# Fitting a minibinder to a Chryseobacterium N-acetyltransferase domain

The site on this N-acetyltransferase domain-containing protein from Chryseobacterium posed a problem of mixed chemistry. Leucines and tyrosines lay among arginines, glutamates and glutamines, so a binder had to cover nonpolar surface while accommodating charges and hydrogen-bonding groups.

Target sequence: MNLKLEYKKATKNDVDFLLKLRMKTMNEHYNNANLPTSREATLQRVLYNYDKANIIILNDKPIGLLKIDYSKDKIEILQLQIDPNQQGKGIGKTILSKILEEAVSIQKPAILSVLKVNQAQDLYINLGFKIVDENEHSYIMEFSK

Starting minibinder, 77 residues: MKEEEVKKVAKKIADDFEKESEGLSIKELFELLERLQDKYLAPYKDEVDVENQSLLLNEISKNSERARKFMKLFMRV

All structures and binding changes came from computational prediction, with nothing measured at the bench. Each variant was an edited copy of the baseline, the best binder so far, and its edits were carried forward only if it ranked better.

## 1. Glu51Gln

Glu51Gln left predicted binding essentially unchanged. Neither the acid nor the amide made a steady target contact from this helix 3 position, so the charge probably mattered little.

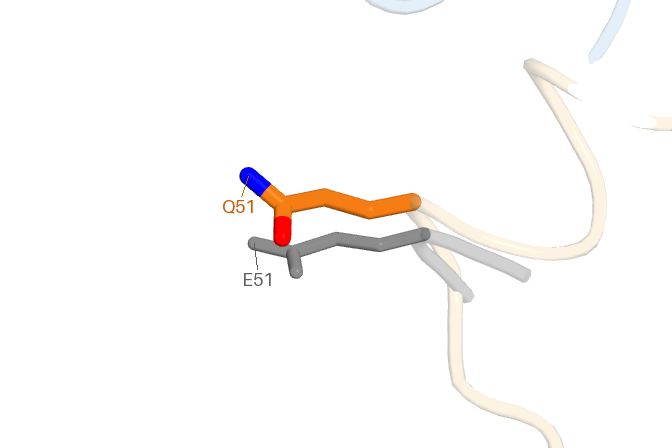
Glu51Gln, with no target residue near enough to draw; close-ups show old side chains in gray, new ones in orange and target residues in blue. Only one of the repeated predictions is pictured each time, with dashes for its possible hydrogen bonds; the description keeps to bonds found in a majority of the models.

## 2. Leu57Thr

With Leu57Thr, predicted affinity fell sharply. The leucine, in helix 3, had rested against target Leu47 and Tyr48, whereas threonine only grazed target Gln44, Tyr48 and Asn49. Binder Ser54 also lost its hydrogen bond to the backbone of target Leu47. A shorter, more polar side chain apparently could not cover this hydrophobic patch.

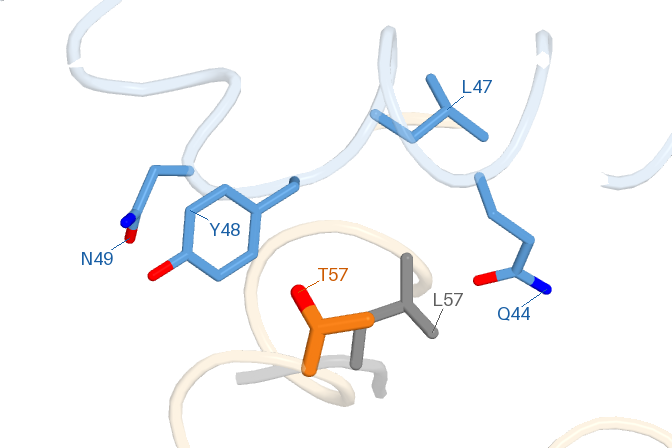
Leu57Thr beside target Gln44, Leu47, Tyr48 and Asn49.

## 3. Ile26Val/Leu57Ala

The pair Ile26Val/Leu57Ala ranked far worse. In helix 2, valine kept isoleucine's contacts with target Leu35 and Pro36 but missed His137. Alanine made no lasting contact, and the bond from binder Ser54 to target Leu47 disappeared again. The resemblance to variant 2 suggested position 57 as the cause, although neither edit was isolated here.

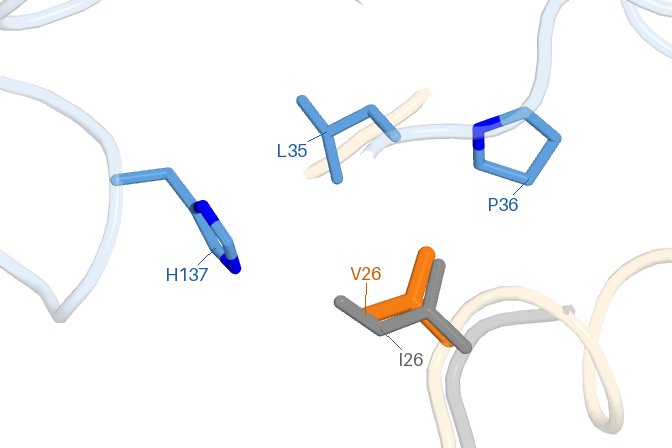
Ile26Val beside target Leu35, Pro36 and His137.

## 4. Val50Pro/Val77His

Val50Pro/Val77His had a strongly negative predicted effect. Proline, in helix 3, still met target Lys12 and Val15 but lost Tyr50. At the binder's C-terminus, histidine added side-chain hydrogen bonds to target Tyr30, Ser113 and Ser138, while binder Leu57 and Arg76 lost contact with target Tyr48. Proline lacks a backbone NH and may have disturbed its helix, but either edit could have been responsible.

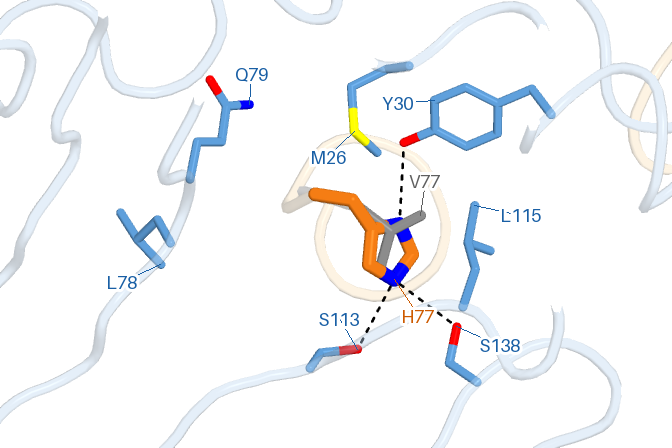
Val77His among target residues including Tyr30, Gln79, Ser113 and Ser138.

## 5. Val77Asn

Val77Asn ranked about level with the baseline. Asparagine preserved the backbone hydrogen bonds to target Arg22 and Tyr30 and added bonds to target Ser113 and Ser138, but gave up valine's packing against target Leu115. The polar gains may have merely offset the nonpolar loss.

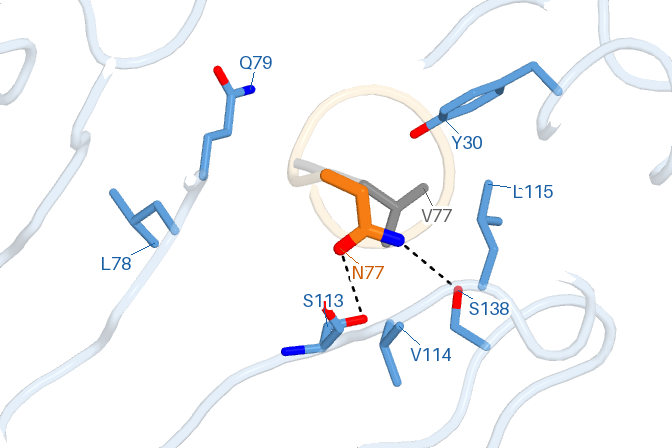
Val77Asn with target residues including Tyr30, Ser113, Leu115 and Ser138.

## 6. Ser54Arg

Predicted binding was greatly reduced by Ser54Arg. From helix 3, serine had hydrogen-bonded to the target backbone at Leu47 and Tyr50, and arginine only brushed those residues. A small hydroxyl probably suited this close approach in a way that a long, charged side chain could not.

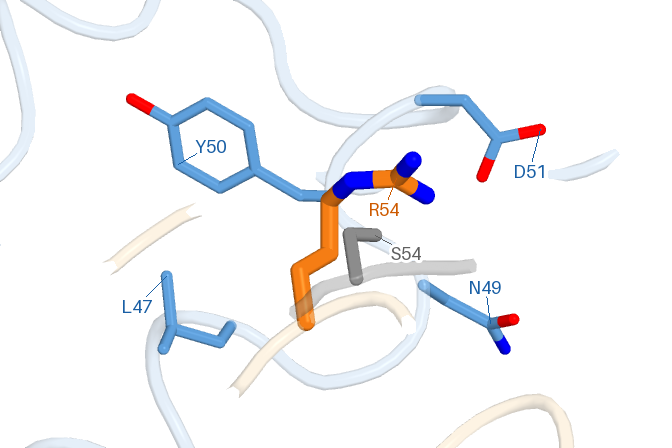
Ser54Arg near target Leu47, Asn49, Tyr50 and Asp51.

## 7. Leu57Asn

Leu57Asn was far inferior by the score. The binder could not be placed reliably, leaving no new contacts to interpret. Asparagine is close to leucine in size but polar, so the result was consistent with a need for hydrophobic bulk against target Leu47 and Tyr48.

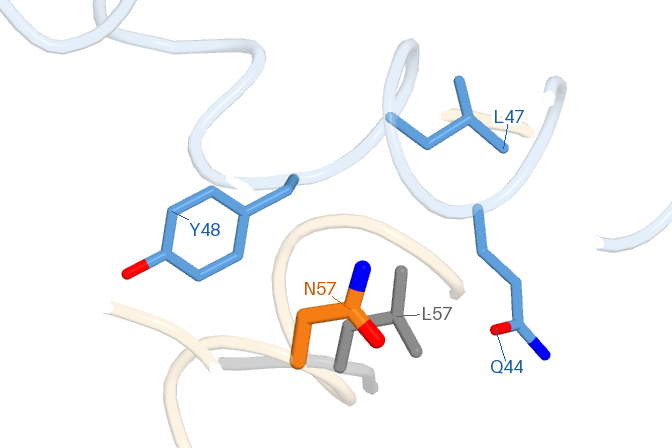
Leu57Asn with target Gln44, Leu47 and Tyr48.

## 8. Glu34Met

Predicted affinity rose with Glu34Met, and this variant became the baseline. The glutamate in helix 2 had sat against target Glu40, bringing two negative charges together. Methionine lay against target Gln44 instead. Nearby, binder Phe30 gained contact with target Glu40, and binder Phe74 traded target Leu35 and His137 for Pro36 and Arg45. Relief of charge repulsion was the likeliest explanation, perhaps helped by this repacking.

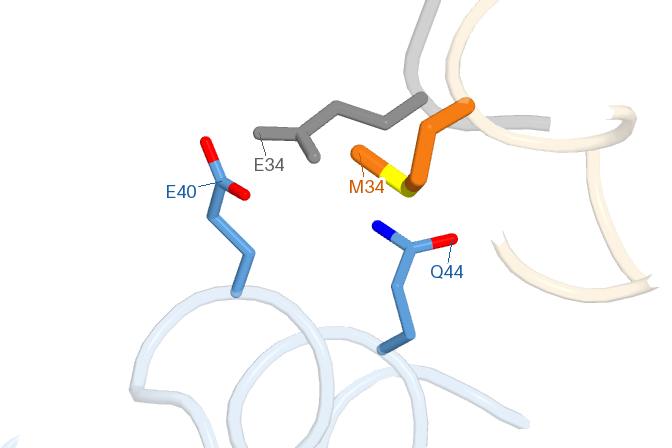
Glu34Met beside target Glu40 and Gln44.

## 9. Ile26Val

On its own, Ile26Val had a roughly neutral predicted effect. The shorter side chain held on to target Leu35 and let go of target His137. That contact seemed dispensable, strengthening the suspicion that Leu57Ala had caused the drop in variant 3.

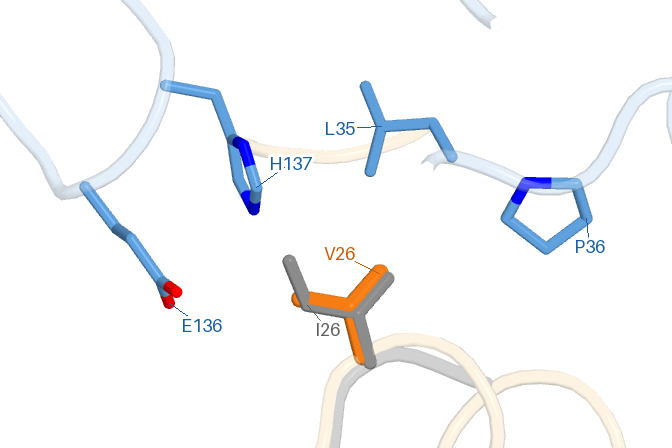
Ile26Val near target Leu35, Pro36, Glu136 and His137.

## 10. Val77Phe

Val77Phe ranked worse. The backbone bonds to target Arg22 and Tyr30 survived, and the ring added packing against target Tyr30, Val114 and Ser138, while binder Ile26 lost target His137. These contacts did not readily explain the decline: touching more of the target was not enough.

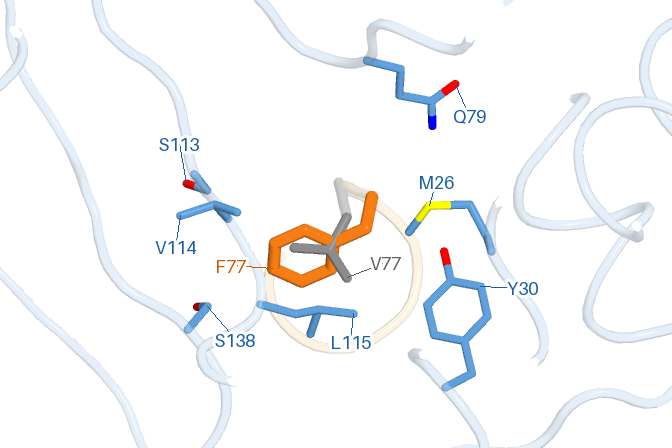
Val77Phe among target residues including Tyr30, Val114, Leu115 and Ser138.

## 11. Leu73Ile

Predicted binding stayed about the same after Leu73Ile. Both isomers reached target Asn135 from helix 4, and isoleucine also met target His137. The position appeared to tolerate either branching pattern, and leucine remained in the baseline.

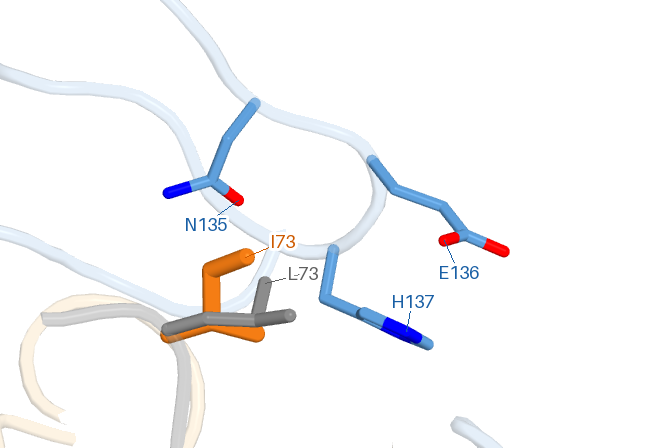
Leu73Ile beside target Asn135, Glu136 and His137.

## 12. Phe74Met

Phe74Met reduced predicted binding. The ring, on helix 4, had nestled against target Pro36, Ala41 and Arg45. Methionine kept both the packing and the backbone hydrogen bond with target Arg45, but exchanged the other partners for target Gln44 and Tyr48. A flexible chain seemed a poorer fit than a flat ring.

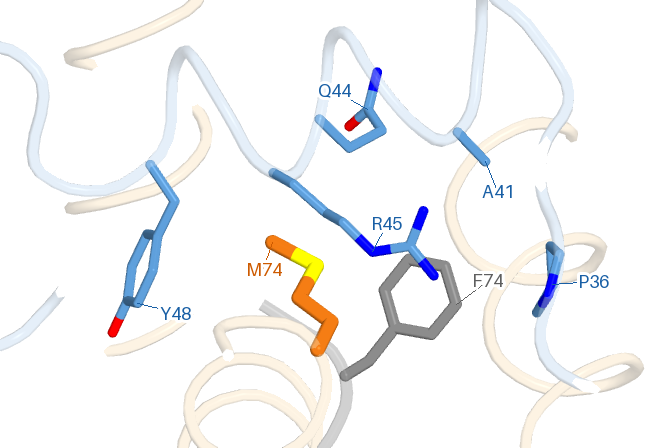
Phe74Met with target Pro36, Ala41, Gln44, Arg45 and Tyr48.

## 13. Met34Glu/Met71Phe

Met34Glu/Met71Phe sent predicted affinity steeply down. Glutamate returned to the side of target Glu40, presumably restoring the repulsion, while phenylalanine in helix 4 leaned on target Tyr48 as methionine had. Variant 8 implied a cost for the reversal, but any further cost from Met71Phe could not be separated.

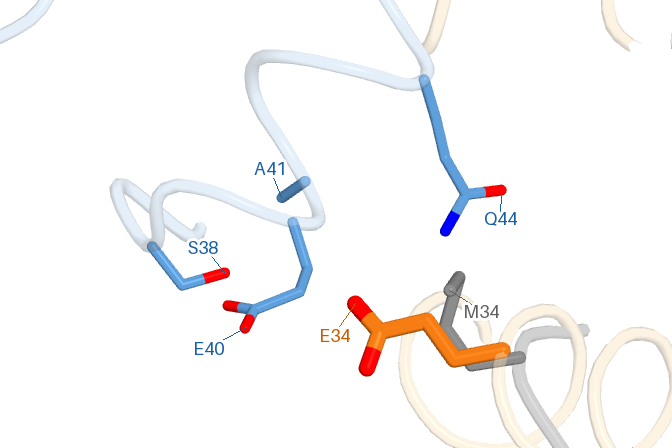
Met34Glu near target Ser38, Glu40, Ala41 and Gln44.

## 14. Gln53Met/Met75Phe

Gln53Met/Met75Phe was comparable to the baseline by the score. In helix 3, methionine took over glutamine's contact with target Leu47. In helix 4, phenylalanine covered the same target Gln44, Arg45 and Tyr48 as before, and showed a backbone bond to target Gln79 also seen in the starting design. Both positions looked tolerant, unless opposing effects had cancelled.

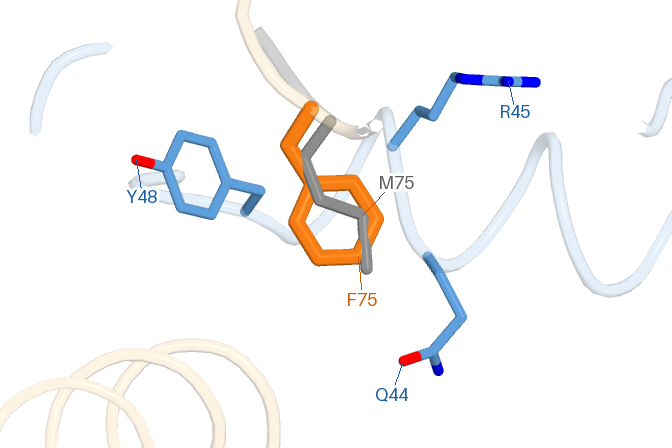
Met75Phe beside target Gln44, Arg45 and Tyr48.

## 15. Phe74Leu

The predicted effect of Phe74Leu was negative. Leucine retained target Pro36 and Arg45 but did not reach Ala41, and binder Ile26, Leu73 and Arg76 also shed contacts. As with methionine, hydrophobicity alone apparently could not replace the ring's size and shape.

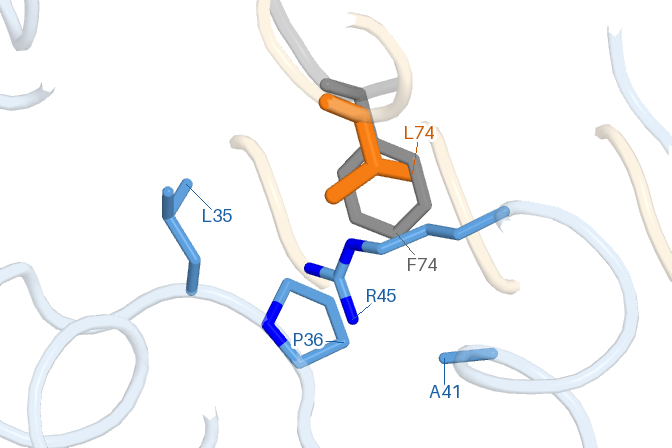
Phe74Leu with target Leu35, Pro36, Ala41 and Arg45.

## 16. Phe74Lys

Phe74Lys ranked much worse. Lysine kept the backbone bond to target Arg45, but its side chain settled against target Leu35, abandoning the ring's packing partners. Bringing a positive charge near that arginine may explain why it fared worse than methionine or leucine.

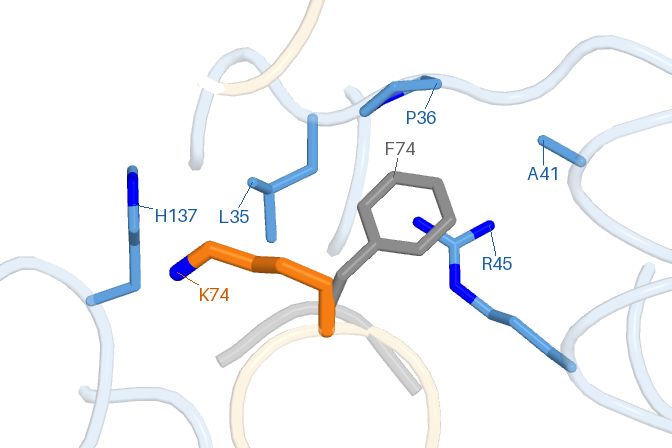
Phe74Lys near target Leu35, Pro36, Ala41, Arg45 and His137.

## 17. Glu65Pro/Val77His

Glu65Pro/Val77His improved predicted binding, and both edits joined the baseline. Binder position 65, in helix 4, had no stable target contact before or after. Histidine kept the backbone bond to target Arg22 and the packing against target Leu115. It also packed against and hydrogen-bonded to target Tyr30, and formed a backbone-to-backbone bond with target Leu78.

That pairing with a target strand, absent in variant 4, offered a plausible explanation. Proline might also have helped by shaping the binder, however, so the credit belonged to the pair.

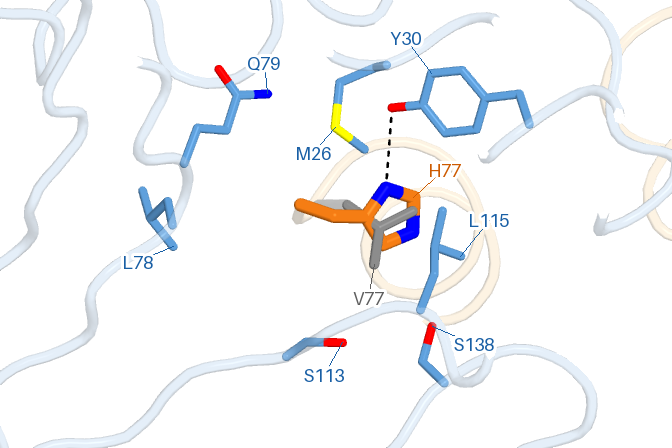
Val77His among target residues including Tyr30, Leu78, Gln79 and Leu115.

## 18. Phe30Met

Predicted affinity fell a long way with Phe30Met. The helix 2 ring had spanned target Pro36, Glu40 and Ala41, whereas methionine met only target Gln44. As at binder position 74, a broad, rigid ring seemed to suit this surface better.

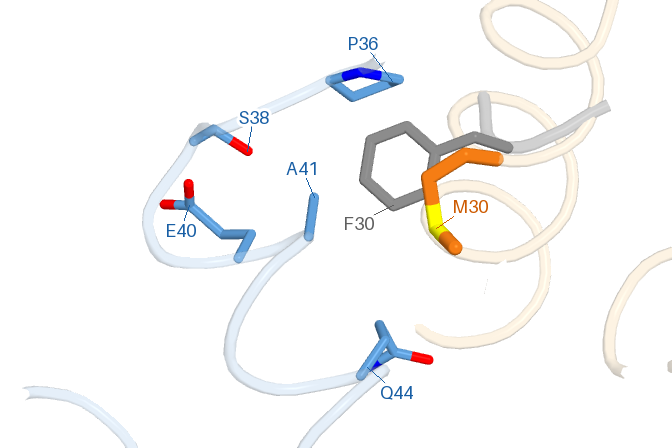
Phe30Met with target Pro36, Ser38, Glu40, Ala41 and Gln44.

## 19. His77Leu

His77Leu greatly reduced predicted binding. Leucine made backbone bonds to target Arg22 and Tyr30 and lay against target Ser113, Val114 and Leu115, but lost the packing with target Tyr30 and the bond to target Leu78. Since binder Pro65 was present in both designs, histidine itself appeared to matter, at least relative to leucine.

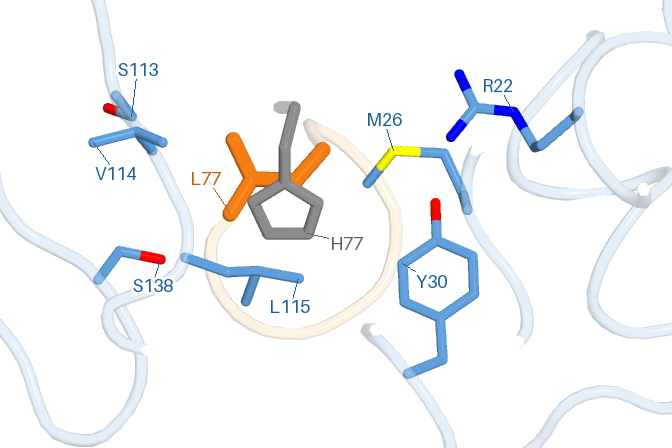
His77Leu among target residues including Arg22, Tyr30, Ser113 and Leu115.

## What the target wants from a binder

The best design was variant 17, which carried Glu34Met/Glu65Pro/Val77His. It ranked far better than the start, and its interface was confidently predicted.

Final sequence: MKEEEVKKVAKKIADDFEKESEGLSIKELFELLMRLQDKYLAPYKDEVDVENQSLLLNEISKNSPRARKFMKLFMRH

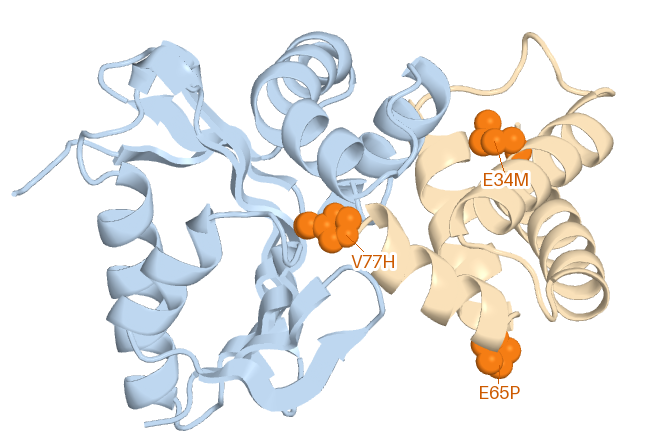
The final complex, with the target in pale blue, the binder in pale orange and side chains that differ from the start as orange spheres.

The predictions favored aromatic rings at binder positions 30 and 74, over target Pro36 and Ala41. In helix 3, they favored hydrophobic Leu57 against target Leu47 and small Ser54 bonding to the target backbone. Near target Glu40, they preferred uncharged methionine at binder position 34. At the C-terminus, histidine did best when accompanied by binder Pro65, engaging target Arg22, Tyr30 and Leu78.

Binder positions 26, 51 and 73, and probably 53 and 75, tolerated the edits tried. The changes to avoid, by these predictions, were an acid at 34, arginine at 54, small or polar residues at 57, loss of either ring (especially for lysine at 74), and leucine or phenylalanine at 77.